# Mutating an antibody Fv against a Streptomyces peptidoglycan binding-like domain-containing protein

Target sequence: MLRLGDDDPEVLELQLRLNQLGFYYGDFDQNFDDQVEEAVIAFQKKRDIPEEKEKRGVYGFVTRTQLESETKEP

Starting Fv, numbered sequentially along each chain: VH: DVKLQESGGGLVQPGGSLKLSCAASGFTFSDYKMSWVRQTPEKRLEWVAYIDDDGSIIYYPDTVKGRFTISRDNAKNTLYLQMNSLKEDTAMYYCARHPLQDKDDRILDVWGAGTTVTVSS VL: DIQMTQSPSSLSASLGGKVTITCKASQDIFGFVAWYQHKPGKGPRLLIHYTSTLQPGIPSRFSGSGSGRDYSFSISNLEPEDIATYYCLQKLLPLTFGGGTKLEIK

Here is the predicted structure of the unmutated complex.
């Protein structure tokens, strides 16, 4: 589970996958900043991921499963 | 039989406007993300606009942001580029198709033959 | 934005020979590179994607390799139809292209 403030190699993968779909155009620096959070929220809304299944702006299992199904592993 | 055909290019004065069209055939246009790419007189290729399948995600580089508008009409299988306040925009303009799923990794797999825009006084 | 530096800008080679074109990215692009052939009057044609994967219908004499920031594209057994300009493209958005390489066959 990744969220605002995390600095983790998995954030780099998240940034690259969100970029592939056009949700993220910021730096690929493995820093989960406000721009990454906004991109996660936009993706969750676009895919109709219910807030009760995963909090907006948090990259957990539900959001990860959907994002990885649509993107190429870097 | 997958085909993209651009039209609407021509000669225009600085500060003028022009609208390009790209007709798509041979595939389900509404399922595909699309781009406009231009080739400058120096033979450089530049990505100038992006739109996703339903038009909800759009991107422009800073060089054209605020001046160019990409749009699509999925019922007509047509991609558009509205270009305003033209200046250093002389180029051959291509429409190009992104892959159906990004994990397929064939980014711009089908291109049209292009339409020429010339900006001169 | 990621810059792609493509070399050489032009080259000339003999029929049946081999040529190699390189692109260097300004940062790691994780293998997200494609190679295009462009002939006058036509749209660019995708040859190779994700570093080394041939597009269906492209002859195996076209090849690609590389990692990190450094990528190469080669044509072996050159044929007259290979006269064209070749471009690399990095897939990370925003998309950016190399400056192109004009290939002539003597």
């Amino acid at each position: 589970m990744l969220r605002l403030g995390d600095d983790d190699p998995e954030v780099l993968e998240l940034q690259l996958r969100l970029n592939q779909l056009g949700f993220y155009y910021g730096d690929f620096d493995q820093n989960f900043d406000d721009q990454v959070e906004e991109a996660v929220i936009a993706f969750q809304k676009k895919r109709d991921i219910p807030e009760e299944k995963e909090k907006r702006g948090v990259y957990g299992f539900v959001t990860r499963t959907q994002l990885e199904s649509e993107t190429k592993e870097p | 039989d997958v085909k993209l055909q651009e039209s609407g290019g021509g000669l225009v004065q600085p500060g003028g406007s022009l609208k390009l069209s790209c007709a798509a055939s041979g595939f389900t246009f509404s399922d595909y993300k699309m781009s406009w790419v231009r080739q400058t007189p120096e033979k450089r290729l530049e990505w100038v606009a992006y739109i996703d399948d339903d038009g909800s995600i759009i991107y422009y580089p800073d060089t054209v942001k605020g001046r160019f508008t990409i749009s699509r009409d999925n019922a007509k299988n047509t991609l558009y580029l509205q270009m305003n306040s033209l200046k250093e925009d002389t180029a051959m303009y291509y429409c190009a198709r992104h892959p159906l799923q990004d994990k397929d990794d064939r980014i711009l797999d089908v291109w049209g033959a292009g339409t020429t825009v010339t900006v001169s006084s | 934005d990621i810059q792609m530096t493509q070399s050489p800008s032009s080259l000339s080679a003999s029929l049946g020979g081999k040529v190699t074109i390189t692109c260097k990215a300004s940062q790691d692009i994780f293998g997200f590179v494609a190679w295009y052939q462009h002939k006058p009057g036509k749209g660019p044609r995708l040859l190779i994607h994700y570093t080394s994967t041939l597009q269906p219908g492209i002859p195996s004499r076209f090849s690609g390799s590389g990692s990190g920031r450094d990528y190469s594209f080669s044509i072996s057994n050159l044929e007259p139809e290979d006269i064209a300009t070749y471009y690399c493209l990095q897939k990370l958005l925003p998309l950016t292209f190399g400056g192109g390489t004009k290939l002539e066959i003597k």

All structures and outcomes described here were predicted by computation, and none was measured experimentally.

## Round 1: light-chain T51A + K91L

Neither light-chain T51, in CDR-L2, nor K91, in CDR-L3, had a steady contact with the target. Replacing both gave a better predicted binder, which became the template, the design on which further mutations were made. The new residues also lacked steady contacts, although heavy-chain D104 now met target K72 and heavy-chain K103 left target S69. Any benefit was probably indirect.

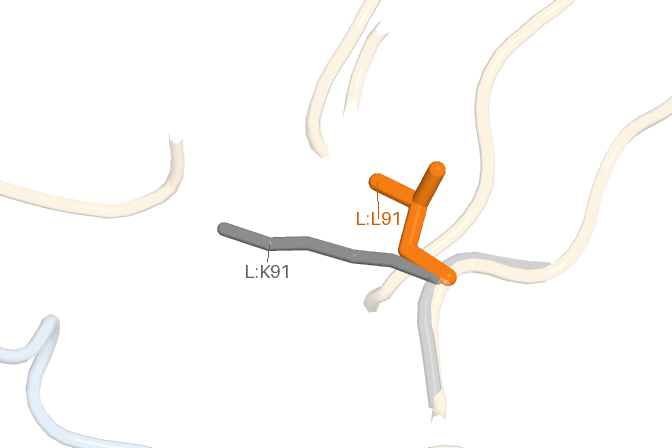
Light-chain K91L, with no target residue near enough to draw; close-ups show old side chains in gray, new ones in orange and target residues in blue. Each close-up shows one of several predicted models, with close polar atoms joined by dashes; some don't hold up in repeat predictions, and the text doesn't count them.

## Round 2: heavy-chain R106K + light-chain F30A

Heavy-chain R106, in CDR-H3, lay against target Q20, and light-chain F30, in CDR-L1, against target L16. The double mutant was a far poorer predicted binder and was dropped. It could not be placed reliably on the target. Alanine may have left a hydrophobic surface uncovered, but the two mutations could not be judged separately.

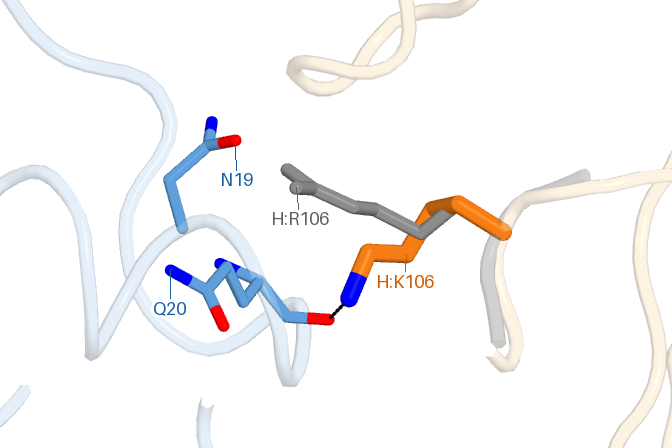
Heavy-chain R106K with target N19 and Q20.

## Round 3: light-chain F30Y

This mutation added a hydroxyl to the light-chain ring resting on target L16. The result, a better predicted binder, became the template. Y30 kept the same contact, consistent with an aromatic ring suiting this helical leucine. No new hydrogen bond appeared to explain the gain.

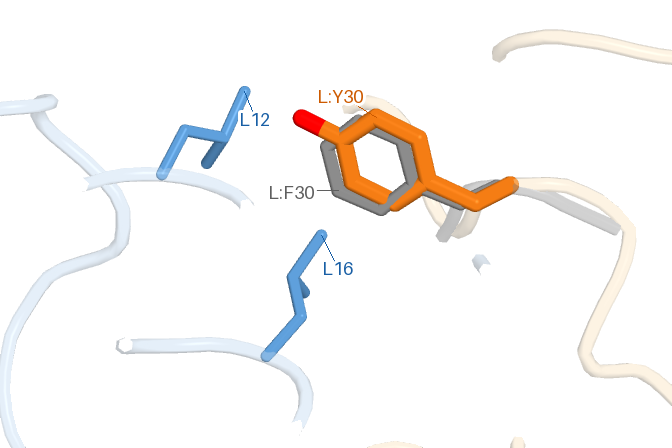
Light-chain F30Y with target L12 and L16.

## Round 4: heavy-chain K103Y + R106L

In CDR-H3, heavy-chain K103 hydrogen-bonded to the backbone of target E68 and lay along target S69 to K72, while R106 met target Q20. Together the mutations made a far poorer predicted binder, so the template stood. L106 still reached target Q20, but Y103 only grazed the surface. Removing both long, charged side chains may have unsettled the loop in this background.

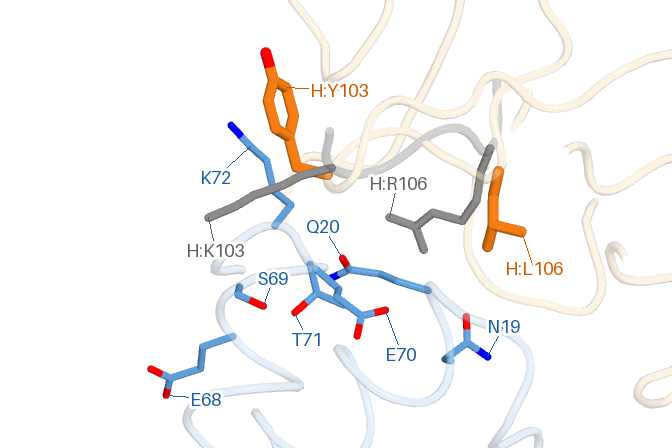
Heavy-chain K103Y + R106L with target N19, Q20 and E68 to K72.

## Round 5: heavy-chain R106G + light-chain L93V

Heavy-chain R106 touched target Q20. Light-chain L93, in CDR-L3, lay against target N19 and Y25 and hydrogen-bonded to N19 through its own backbone. This pair was rejected as a far poorer predicted binder. V93 preserved the leucine's contacts, whereas G106 had no steady partner. Glycine could have left a gap or loosened CDR-H3, though the shorter valine may also have contributed.

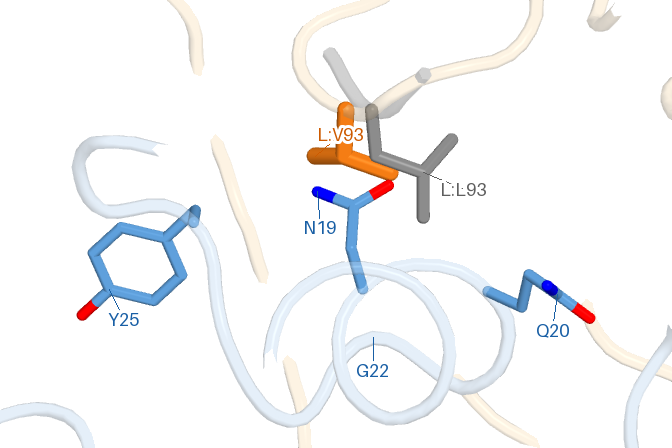
Light-chain L93V with target N19, Q20, G22 and Y25.

## Round 6: light-chain L93F

Phenylalanine replaced the light-chain leucine beside target N19 and Y25. The mutant was a poorer predicted binder and was not kept. F93 retained those contacts and the backbone hydrogen bond, and it additionally reached target G22. Touching more of the target was therefore insufficient, perhaps because a rigid ring fitted this site less well than leucine.

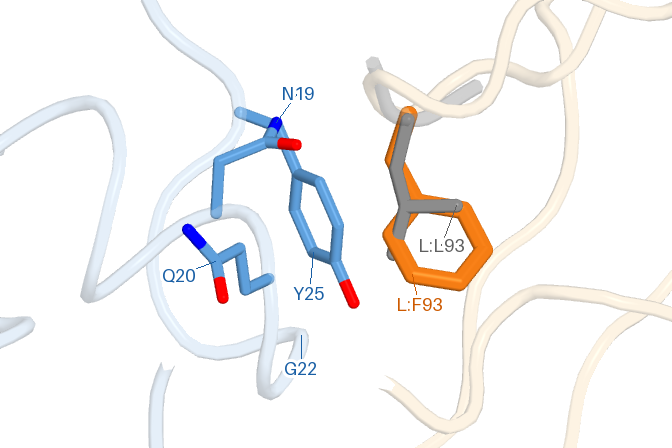
Light-chain L93F with target N19, Q20, G22 and Y25.

## Round 7: heavy-chain R106H + light-chain P94M

Heavy-chain R106 rested on target Q20, and light-chain P94 on target Y25. Mutating both produced a far poorer predicted binder, which was discarded. H106 hydrogen-bonded to the backbone of target N19, and M94 still met target Y25. However, light-chain L93 no longer lay against target N19, and light-chain F32 left target K72. Losing the proline's constraint on CDR-L3 was one possible cause.

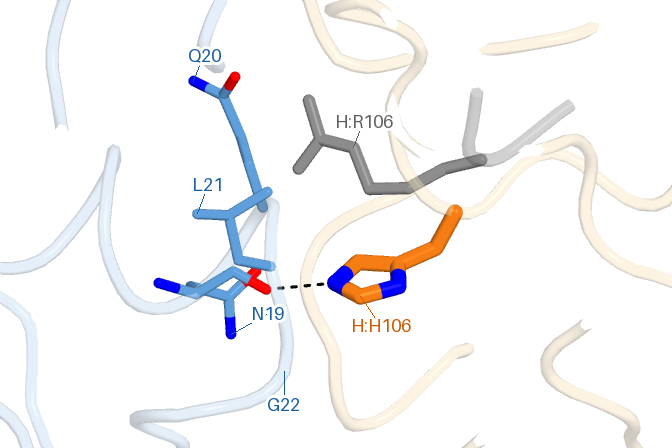
Heavy-chain R106H with target N19, Q20, L21 and G22.

## Round 8: light-chain Y30F + L93R

Light-chain Y30 covered target L16, while L93 contacted target N19 and Y25. The template survived, as the mutant was a far poorer predicted binder. F30 touched target L12 and L16, and R93 added hydrogen bonds to the backbone of target N19 and Q20. These may not have repaid the cost of partly burying a charge, although the pair also undid the gain of round 3.

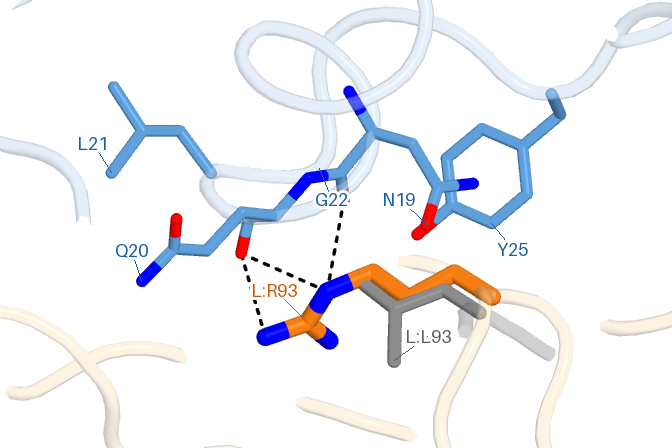
Light-chain L93R with target N19 to G22 and Y25.

## Round 9: heavy-chain D105N + R106L

Heavy-chain D105 had no steady target contact, and its neighbor R106 touched target Q20. A better predicted binder emerged and took over as the template. Both new residues met target Q20, and N105 hydrogen-bonded to the backbone of target E70. Light-chain Y50 also gained a bond to the backbone of target E73.

A neutral amide may have approached this acidic stretch more easily than aspartate. Since R106L had also been part of the setback in round 4, its effect may have depended on its partner mutation.

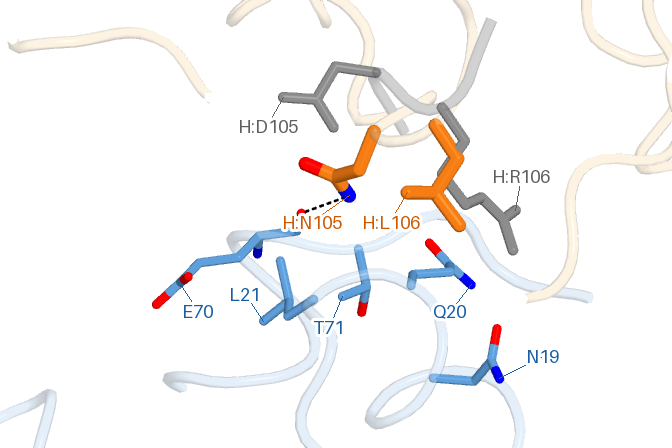
Heavy-chain D105N + R106L with target N19, Q20, L21, E70 and T71.

## Round 10: heavy-chain K33A + light-chain V33L

Heavy-chain K33, in CDR-H1, only brushed target L21, and light-chain V33 had no steady contact. The combination was a poorer predicted binder and was set aside. Neither replacement engaged the target. Heavy-chain W47, Y59 and Y60 gained contacts around target F23 and Y25, while heavy-chain S56 and K103 lost hydrogen bonds to target K46 and E68, respectively. The exchange suggested an unfavorable shift in the pose.

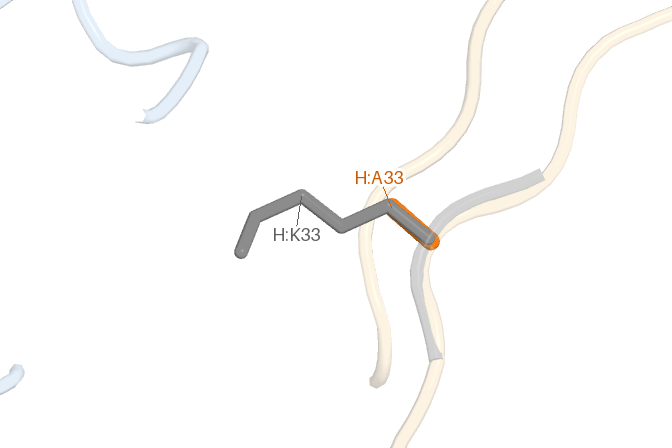
Heavy-chain K33A, with the old binder laid onto the new pose and no target residue near enough to draw.

## Round 11: heavy-chain K33A + Y59H + L100I + light-chain V33L

The previous pair returned with two further heavy-chain mutations, at Y59, which lay against target Y25 in CDR-H2, and at L100, which had no steady contact. All four were carried forward, since they yielded a better predicted binder.

H59 stayed against target Y25 and hydrogen-bonded to the backbone of target G22, while I100 made no steady contact. Heavy-chain Y60 and N105 gained backbone hydrogen bonds to target Y25 and Q20, respectively. Comparison with round 10 pointed to Y59H, L100I or both. A ring able to donate a hydrogen bond close to the target loop offered a plausible explanation.

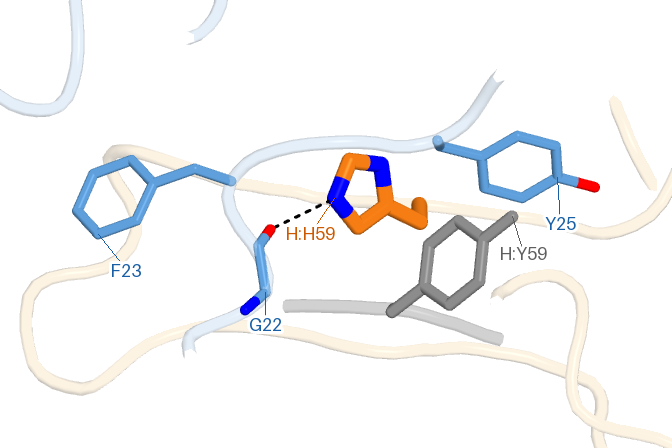
Heavy-chain Y59H with target G22, F23 and Y25.

## Round 12: light-chain L92H + L93W

Light-chain L92 lay against target L16 and F28, while L93 met target Y25 and bonded to target N19. Exchanging both leucines for rings gave a poorer predicted binder, and the template was retained. H92 kept only target F28. W93 preserved its contacts, but heavy-chain Y60 and N105 lost their backbone hydrogen bonds. Histidine may have been too polar for the hydrophobic patch, or tryptophan too bulky.

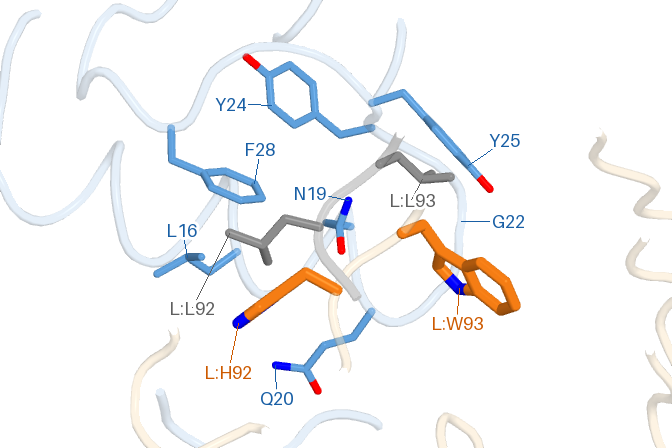
Light-chain L92H + L93W with target L16, N19, Q20, G22, Y24, Y25 and F28.

## Round 13: heavy-chain I57Y + light-chain F32Y

Heavy-chain I57 contacted target F23, and light-chain F32 contacted target Q20 and P74. With tyrosine at both, the design was a far poorer predicted binder and went no further. Y57 extended to target A42, while Y32 hydrogen-bonded to target Q20 and exchanged target P74 for L16. Heavy-chain S56 lost its bond to target K46, suggesting that the added bulk displaced nearby contacts.

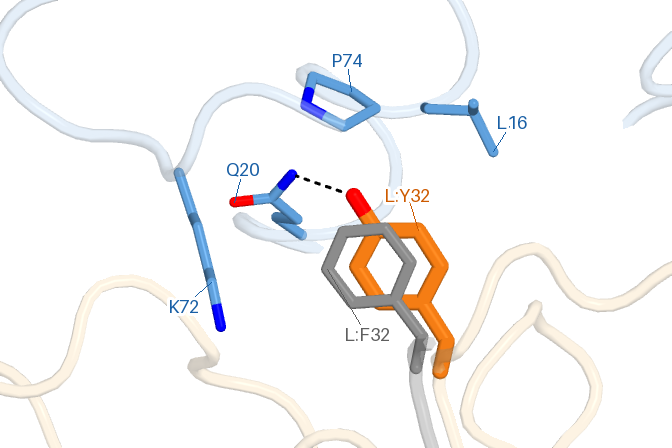
Light-chain F32Y with target L16, Q20, K72 and P74.

## Round 14: heavy-chain H59W + light-chain L91S

Heavy-chain H59 bonded to target G22 and touched target Y25, while the backbone of light-chain L91 now bonded to target N19. The mutant was about as good a predicted binder as the template, which remained in place. W59 reproduced the histidine's contacts, probably because tryptophan also offers a ring NH. S91 had no steady contact, so its lost bond was either dispensable or compensated.

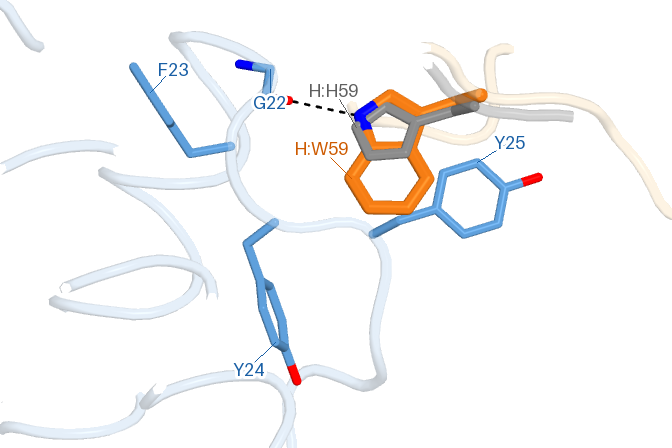
Heavy-chain H59W with target G22, F23, Y24 and Y25.

## Round 15: heavy-chain D54T + D104G + L106Y + light-chain Y50L

Heavy-chain D54 formed a salt bridge with target K46, D104 grazed target K72, and L106 met target N19. Light-chain Y50 rested on target K72. These mutations made a far poorer predicted binder, and none was kept.

T54 scarcely reached target K46, and heavy-chain D53 lost its salt bridge there too. G104 only brushed target Q20, Y106 bonded to the backbone of target G22, and L50 still met target K72. Weaker charge pairing was a likely contributor, though it was not tested alone.

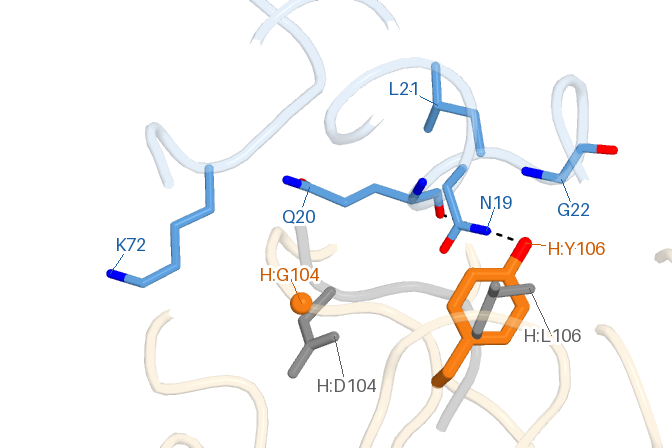
Heavy-chain D104G + L106Y with target N19 to G22 and K72.

## Round 16: light-chain Y30F

Light-chain Y30, now touching target L12 and L16, reverted to phenylalanine. The design was neither a better nor a poorer predicted binder, and tyrosine stayed. F30 held target L16 and exchanged L12 for P74. The hydroxyl's advantage in round 3 thus appeared to depend on the background.

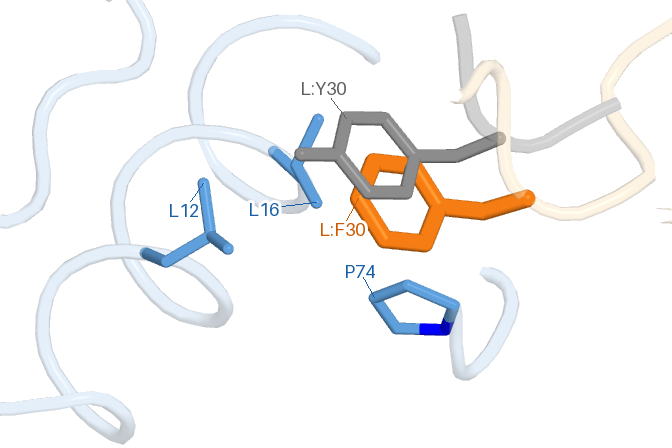
Light-chain Y30F with target L12, L16 and P74.

## Round 17: heavy-chain K103Y + L106Q + light-chain Y30F + L93P

Heavy-chain K103 lay along target E70 to K72, and L106 against target N19. Light-chain Y30 covered target L12 and L16, while L93 met target Y25 and bonded to target N19. The outcome was a far poorer predicted binder, leaving the template unchanged.

Y103 made no steady contact, Q106 hydrogen-bonded to target N19 and Y25, and F30 kept the tyrosine's contacts. P93, lacking a backbone NH, lost the bond to target N19, and light-chain P94 left target Y25. Disruption of CDR-L3 may have contributed to the decline.

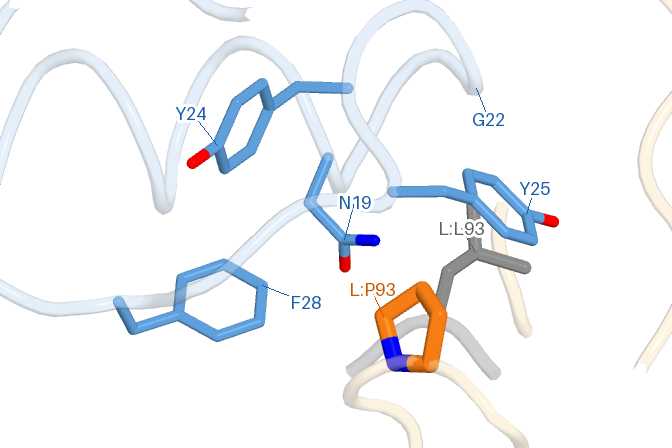
Light-chain L93P with target N19, G22, Y24, Y25 and F28.

## Round 18: heavy-chain K103Y

Heavy-chain K103, which ran along target E70 to K72, was mutated alone. It gave a comparable predicted binder and was not adopted. Y103 had no steady target contact, so the lysine's contacts seemed dispensable in this template. The decline in round 17 therefore probably involved the other mutations.

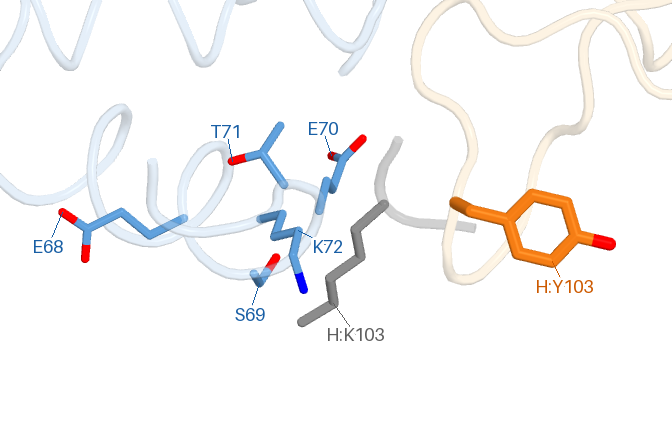
Heavy-chain K103Y with target E68 to K72.

## The final design

The best design was the template from round 11, a far better predicted binder than the start, with a confidently modelled interface. It carried heavy-chain K33A + Y59H + L100I + D105N + R106L and light-chain F30Y + V33L + T51A + K91L.

Final sequence: VH: DVKLQESGGGLVQPGGSLKLSCAASGFTFSDYAMSWVRQTPEKRLEWVAYIDDDGSIIHYPDTVKGRFTISRDNAKNTLYLQMNSLKEDTAMYYCARHPIQDKDNLILDVWGAGTTVTVSS VL: DIQMTQSPSSLSASLGGKVTITCKASQDIYGFLAWYQHKPGKGPRLLIHYASTLQPGIPSRFSGSGSGRDYSFSISNLEPEDIATYYCLQLLLPLTFGGGTKLEIK

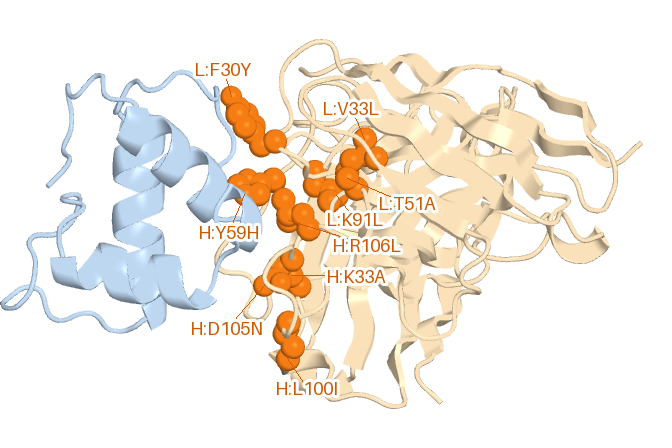
The final complex, with the target in pale blue, the binder in pale orange and side chains differing from the start as orange spheres.

## What the predictions favored

Target L12, L16 and F28 were best served by hydrophobic side chains: an aromatic ring at light-chain 30 and leucine at 92. Around target N19 and Y25, the predictions favored light-chain L93, with its backbone hydrogen bond, followed by P94. At heavy-chain 59, histidine or tryptophan could both meet target Y25 and bond to target G22. Neutral heavy-chain N105 and L106, adopted together, suited target N19 and Q20.

Target K46 paired with acidic heavy-chain D52, D53 and D54, supported by S56, although no single mutation tested this cluster. Heavy-chain I57 covered target F23, and light-chain F32 and Y50 supplied rings for target P74 and K72, respectively.

The clearest change to avoid was phenylalanine at light-chain 93, and every other replacement there also occurred in a poorer predicted binder. Alanine at light-chain 30, paired tyrosines at heavy-chain 57 and light-chain 32, and loss of heavy-chain D54 were disfavored only in combinations. Overall, the predictions favored close hydrophobic fit, backbone hydrogen bonds and acidic partners for target K46 over simply adding contacts.